# Interface mutations in a nanobody modeled against a bacterial BON domain-containing protein

A helical tryptophan, met by a cluster of nanobody framework residues, distinguishes the site on the target, a bacterial BON domain-containing protein. All structures and binding effects here are predicted by computation, and none is measured.

Target sequence, possibly a single domain: MSVYEIRVKGHLDPRWSAWFGGLAVTNEANGETFLTGEVVDQAALFGLLSKVYDLQLTLLSVRSVETDSPTERGSKGQTEGVSSHG

Starting nanobody: EVQLVESGGGLVQPGGSLRLSCAASGFTFSDYYMSWVRQAPGKGLEWIGRIDDGGSTNYNPSLQSLVTISRDNSKNTLYLQMNSLRAEDTATYYCARLLKEYYDELYWGQGTTVTVSS

Co-folded model of the target and the binder:
């Protein structure tokens, strides 16, 4: 499995995380949202993209991120706390 | 001002049916795709389905046999018909307006609560 970042236009209520397979929802100040987390296989990835389409979200990008040290992306040691932005 | 007001929730027995309504105001209802969404206690949000401005529907595959979404553009009202209700269908049900333009936001109402008693 790999860690993916799916970027969409607009903000999402963090409660959508469960619908998107538990991916973390990070709302950005520029009006975009990142869906980030582990994706077990290609079928799971296509399922997530279908869910983006089901909500009529504008897909901006999909990329895999480095998987050799998944926890080091939080260099400040903070828990990501933007999941509650609605 | 955009308003979405859901109604029709309540207590229903397993196997029963219920029709929810969503009254929309403050925007041109007929121009927007609309959706129903729910949240069971202690769970995240679950998408039920979508209806486009021409009345064509797409559903969450796991709910497709249980629900029907419709709209009446002359009354600015969105509907959700639910049949064969089960305890797992206990949730708050929300009406949602989907994006039309790149500056739009997802908007949703306060919700209406359905309790399927066992």
């Amino acid at each position: 499995m790999s860690v993916y970042e799916i970027r969409v236009k607009g903000h999402l209520d963090p409660r959508w995380s469960a619908w998107f397979g538990g991916l973390a929802v990070t709302n950005e100040a520029n009006g975009e949202t990142f869906l980030t987390g582990e994706v077990v296989d290609q079928a799971a990835l296509f399922g997530l993209l279908s869910k983006v389409y089901d909500l009529q979200l504008t897909l901006l990008s999909v990329r895999s991120v480095e998987t050799d040290s998944p926890t080091e992306r939080g260099s400040k040691g903070q828990t990501e706390g933007v999941s509650s932005h609605g | 001002e955009v308003q979405l007001v859901e109604s029709g929730g309540g207590l229903v027995q397993p196997g029963g049916s219920l029709r929810l309504s969503c009254a929309a105001s403050g925007f041109t209802f007929s121009d927007y795709y609309m959706s129903w969404v729910r949240q069971a206690p202690g769970k995240g949000l679950e998408w039920i389905g979508r209806i486009d401005d021409g009345g064509s529907t797409n559903y969450n595959p796991s709910l497709q046999s249980l629900v029907t979404i419709s709209r009446d553009n002359s009354k600015n009202t969105l509907y959700l018909q639910m049949n064969s209700l089960r305890a797992e269908d206990t949730a708050t049900y929300y009406c949602a307006r989907l994006l039309k333009e790149y500056y739009d936001e997802l908007y949703w109402g306060q919700g209406t609560t359905v309790t399927v008693s066992s």

Numbering runs sequentially along each chain and follows no antibody scheme. That tryptophan, target W16, lies against binder V37, L45 and W47, while the binder's CDRs reach target K9, D54 and Q56. Each trial is compared with the parent sequence, meaning the best design up to that point.

## The CDRs at target K9, D54 and Q56

In trial 1, the predicted effect of R50P on binding is strongly negative. R50, in CDR2, hydrogen-bonds to the backbone of target D54 and rests against target Q56. Proline cannot donate that bond and may distort its own strand, although the variant cannot be placed reliably enough to tell.

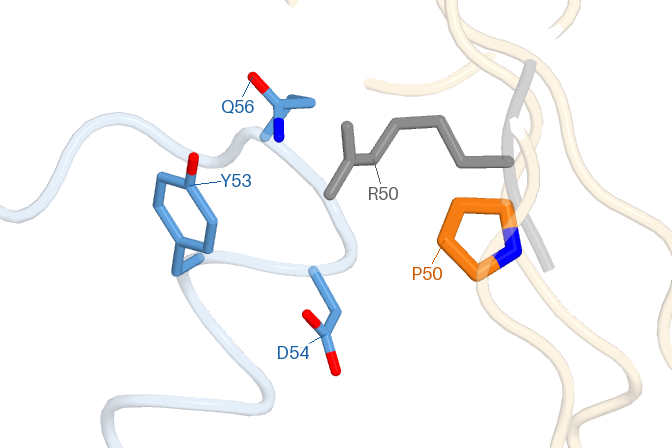
R50P with target Y53, D54 and Q56, showing the old side chain in gray, the new one in orange and target residues in blue. Here and below, any dashes link polar atoms that lie close in one sampled model; only those that persist from model to model count as bonds in the text.

When Y33L is modeled in trial 2, the stability of the complex is essentially unaffected. Leucine at this CDR1 position contacts target Q56 as tyrosine does, suggesting that the ring and hydroxyl are dispensable. The parent sequence keeps Y33.

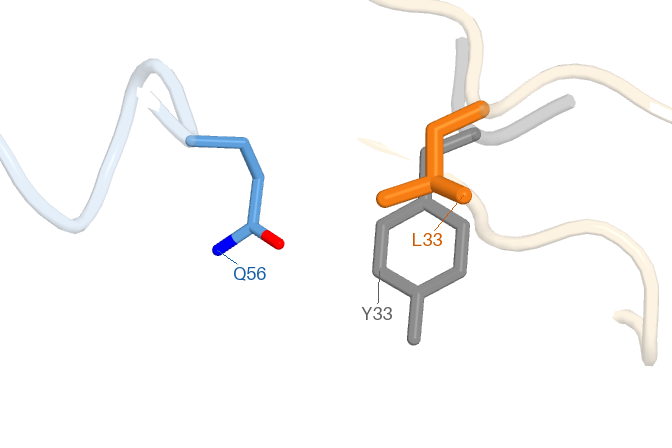
Y33L with target Q56.

The Y33S change in trial 3 is predicted to hurt binding. The variant's placement is uncertain, but since leucine is tolerated, serine is probably too small or too polar to supply the surface that meets target Q56.

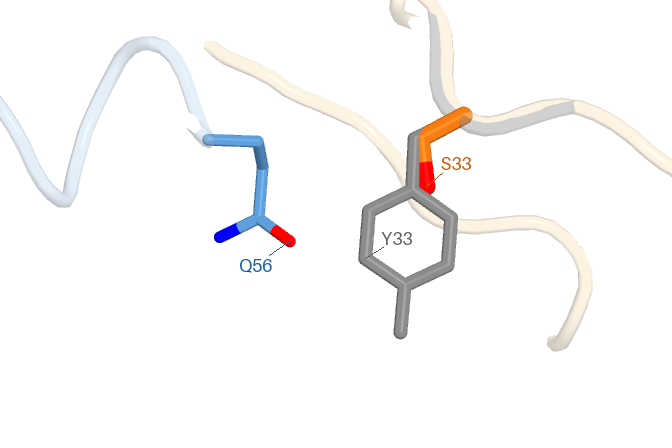
Y33S laid onto the parent's pose, with target Q56.

In trial 4, Y102L seems to diminish predicted affinity. Y102, in CDR3, lies against target K9, and an aromatic ring may suit the long lysine side chain better than leucine does. No dependable model of the variant's contacts is available to check this.

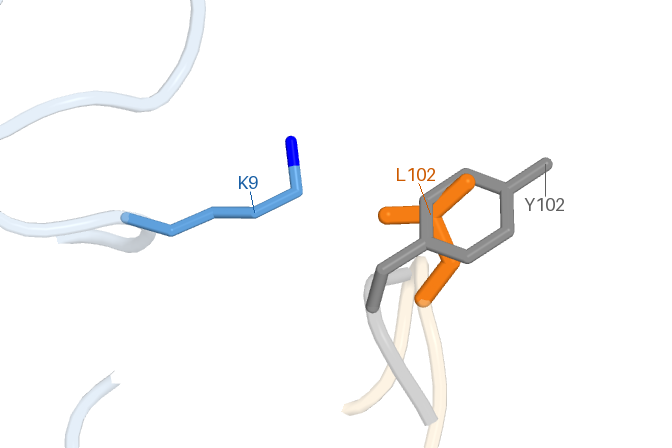
Y102L laid onto the parent's pose, with target K9.

In trial 5, the computed effect of Y33L/R50Y on binding is strongly negative. Both original residues touch target Q56, R50 also bonds to target D54, and the variant has no well-defined placement. The tolerance of Y33L alone points to R50Y, or to the combination, as the cause.

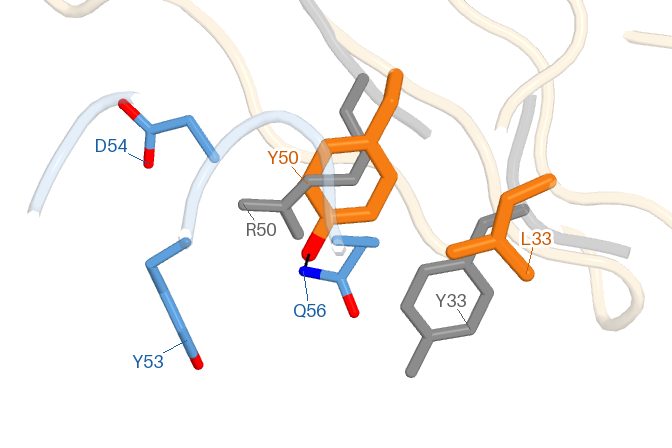
Y33L/R50Y with target Y53, D54 and Q56.

When E101G/Y103T is modeled in trial 6, the complex is stabilized. Neither CDR3 position contacts the target consistently before or after, but binder W108, in the framework, gains contact with target W16. Smaller side chains and a more flexible backbone may let the loop settle differently, though neither mutation can be credited separately. Both enter the parent sequence.

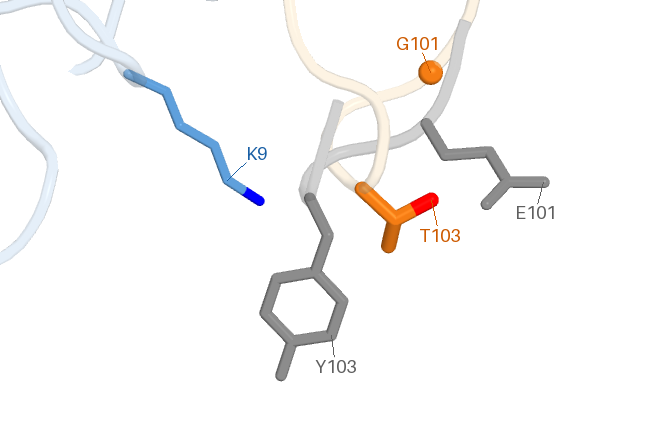
E101G/Y103T with target K9.

## CDR2 and target D54

The R50Y change in trial 7 is predicted to hurt binding severely. In the current parent, R50 forms a salt bridge with target D54, in addition to its bond to the D54 backbone and its contact with target Q56. The variant's orientation is unresolved, but an uncharged tyrosine cannot replace that ion pair.

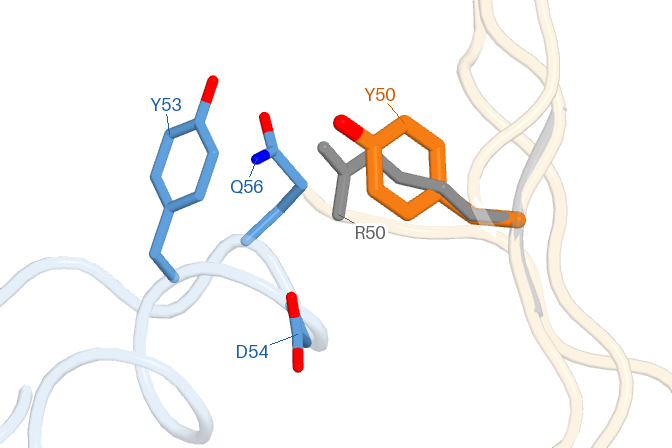
R50Y laid onto the parent's pose, with target Y53, D54 and Q56.

In trial 8, N58K seems to enhance predicted affinity. N58, in CDR2, has no persistent contact with the target, whereas lysine lies against target D54 and forms a salt bridge with it. Greater reach and a positive charge plausibly account for the gain, and K58 is carried forward.

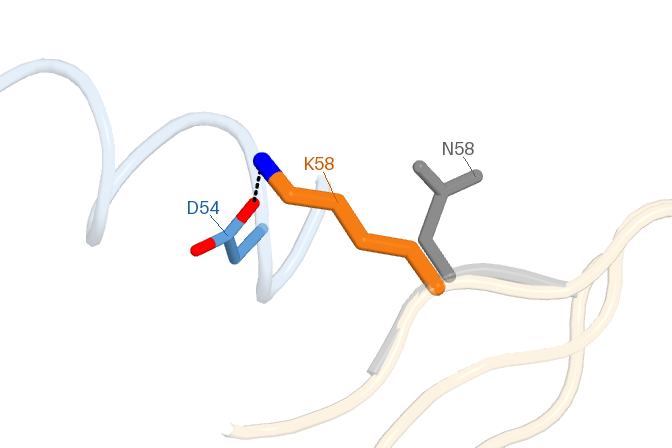
N58K with target D54.

## CDR3 and CDR2 along target D54 to T58

In trial 9, the predicted effect of G101S on binding is negative. G101, in CDR3, only grazes target Q56 and T58, and serine makes no lasting contact. Such marginal contacts explain little, but glycine may permit a backbone shape that is less accessible to residues with a side chain.

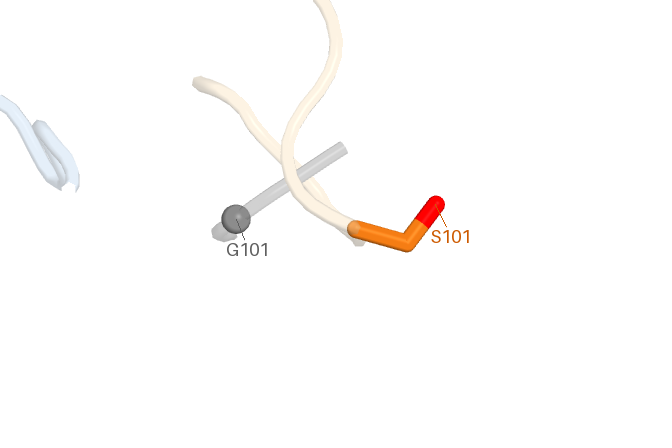
G101S with the old binder laid onto the new pose and no target residue near enough to draw.

When L99Q is modeled in trial 10, the complex is stabilized. Leucine at this CDR3 position brushes target Q56 and L57, and glutamine brushes only Q56, so direct contacts do not explain the gain. A polar residue may simply suit this part of the loop better. Q99 joins the parent sequence, in which the backbones of binder G101, Y102 and T103 hydrogen-bond to target Q56.

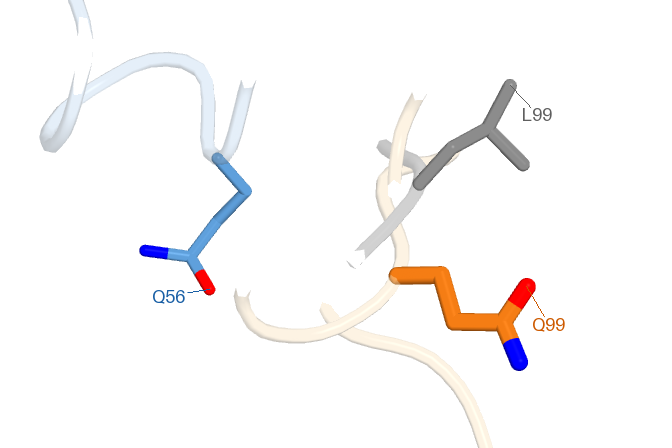
L99Q with target Q56.

The G101Y change in trial 11 is expected to hurt binding. Tyrosine finds no stable contact, the backbone bonds from binder positions 101 to 103 to target Q56 disappear, and binder T103 no longer rests against that residue. A new hydrogen bond from binder Q99 to target T58 apparently does not compensate. The pattern suggests that the loop rearranges when glycine is replaced.

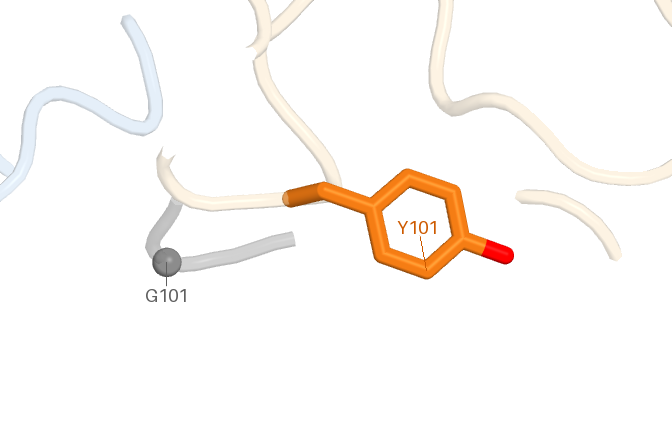
G101Y with the old binder laid onto the new pose and no target residue within drawing range.

In trial 12, K58L seems to diminish predicted affinity sharply. The CDR2 salt bridge with target D54 is lost, and leucine scarcely reaches that residue. Elsewhere, binder L45 loses contact with target D13, and binder G101 and Y102 lose their bonds to target Q56, while binder Q99 gains contact with target L57 and a bond to the target T58 backbone. Since both asparagine and leucine fare worse than lysine, charge is the likely advantage at position 58.

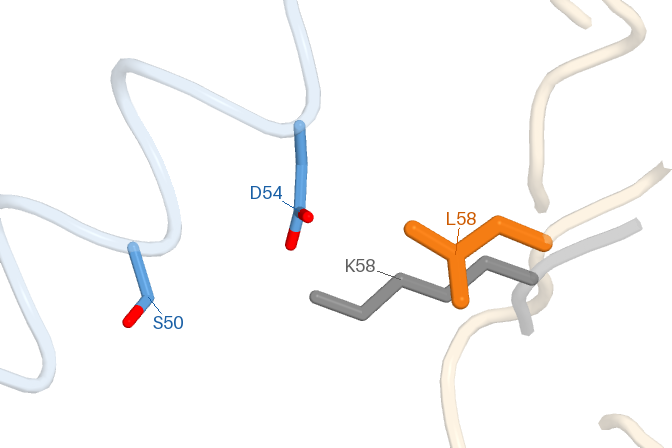
K58L with target S50 and D54.

In trial 13, the computed effect of K100L on binding is roughly neutral. K100, in CDR3, has only a glancing contact with target Q56, and leucine has none that persists. The backbone bonds from binder G101, Y102 and T103 to target Q56 also vanish, so their loss does not always carry a predicted penalty. The parent sequence keeps K100.

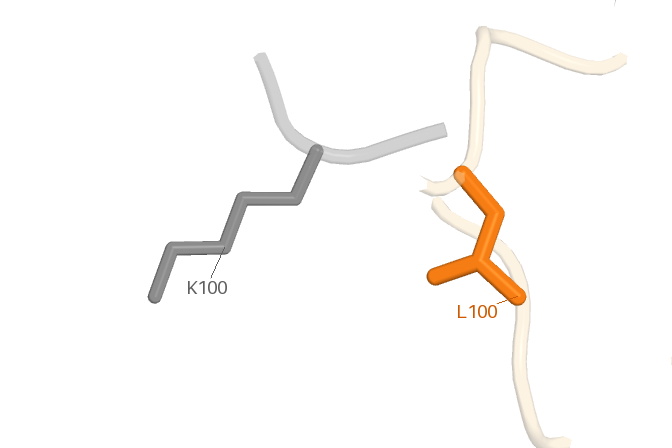
K100L with the old binder laid onto the new pose and no target residue close enough to show.

When G101S is modeled in trial 14, now alongside Q99, the complex is destabilized. Serine gives up the backbone bond to target Q56 and only skims target T58. Binder Y102 and T103 also lose their bonds to Q56, while Q99 hydrogen-bonds to target T58 and Y102 settles against it. The loop appears to shift toward T58, and serine is unfavorable with either leucine or glutamine at position 99.

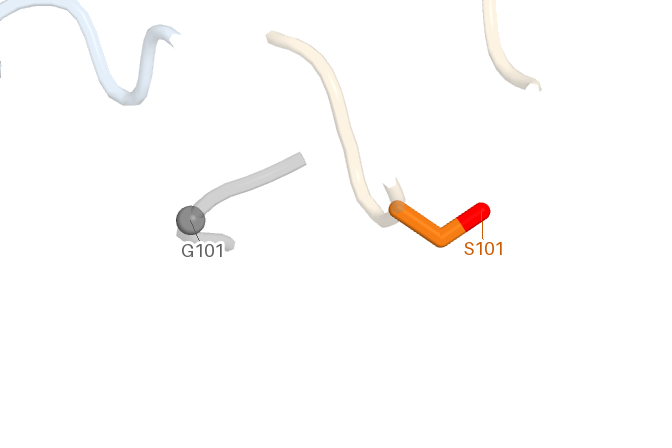
G101S with the old binder laid onto the new pose and no target residue near enough to appear.

The R50Y change in trial 15 again hurts predicted binding severely. R50 engages both the backbone and the carboxylate of target D54, and the tyrosine variant cannot be positioned with confidence. Binder K58 is now present, so its charge does not appear to substitute for the arginine.

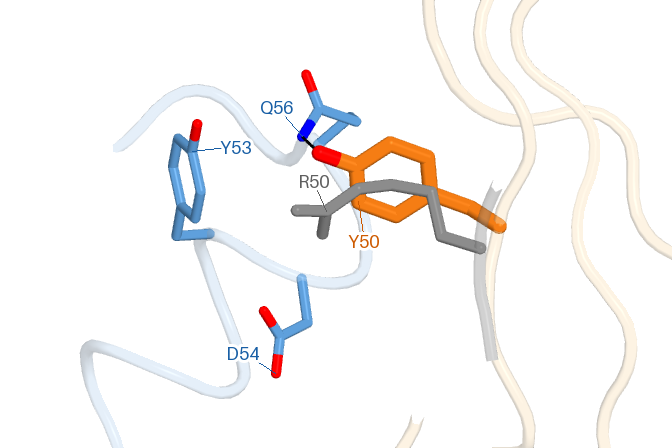
R50Y with target Y53, D54 and Q56.

In trial 16, G101R seems to diminish predicted affinity. Arginine makes no sustained contact, and the backbone bonds from binder positions 101 to 103 to target Q56 are lost, along with the packing of T103 against it. Small, aromatic and charged replacements all fare worse than glycine. Because K100L loses the same bonds without a clear cost, a preference for glycine's backbone freedom fits better than an explanation resting on those bonds alone.

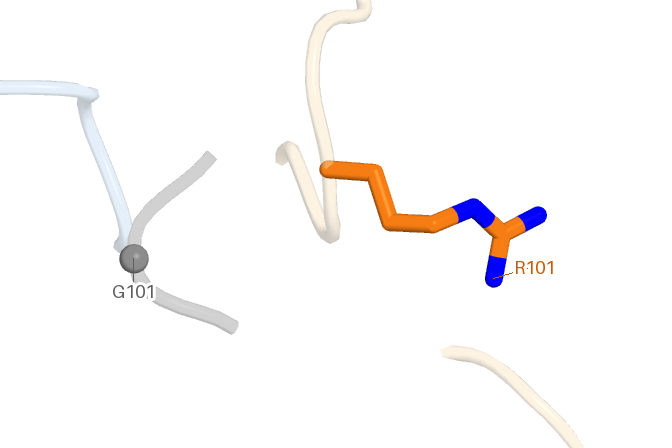
G101R with the old binder laid onto the new pose and no target residue close enough to draw.

## The interface as a whole

The best design is the one from trial 10, carrying N58K/L99Q/E101G/Y103T. It is predicted to bind far better than the starting nanobody, and its interface is modeled with moderate confidence.

Final nanobody: EVQLVESGGGLVQPGGSLRLSCAASGFTFSDYYMSWVRQAPGKGLEWIGRIDDGGSTKYNPSLQSLVTISRDNSKNTLYLQMNSLRAEDTATYYCARLQKGYTDELYWGQGTTVTVSS

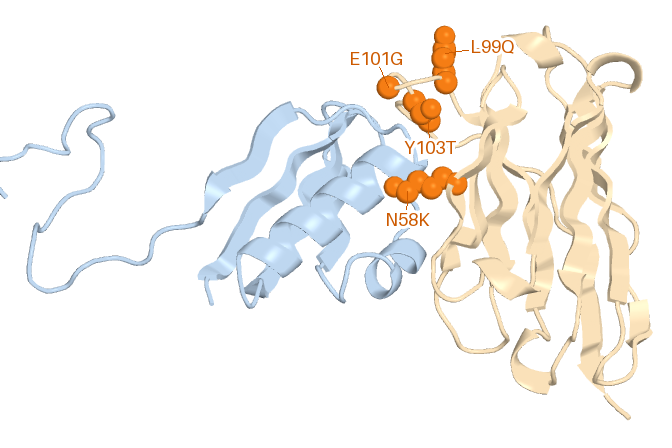
The final complex, with the target in pale blue, the binder in pale orange and the side chains changed by N58K/L99Q/E101G/Y103T as orange spheres.

The predictions favor a binder that covers the target's tryptophans and brings positive charge to target D54. Binder V37, L45, W47 and L106 provide a hydrophobic surface for target W16, while E46, W47 and N60 meet target W19, and Q39 and the L45 backbone hydrogen-bond to target R15. None of these binder positions is varied, so their importance is inferred from contacts alone.

The strongest predicted preferences are for arginine at binder position 50 and lysine at 58, both paired with target D54. Position 33 favors a sizable side chain, tyrosine or leucine, against target Q56. In CDR3, the models favor glutamine over leucine at 99, glycine at 101 (introduced together with T103), and tyrosine over leucine at 102, the last compared only in the starting loop. They argue against serine at 33, against adding a side chain at 101 and, most of all, against replacing either basic residue beside target D54 with an uncharged one.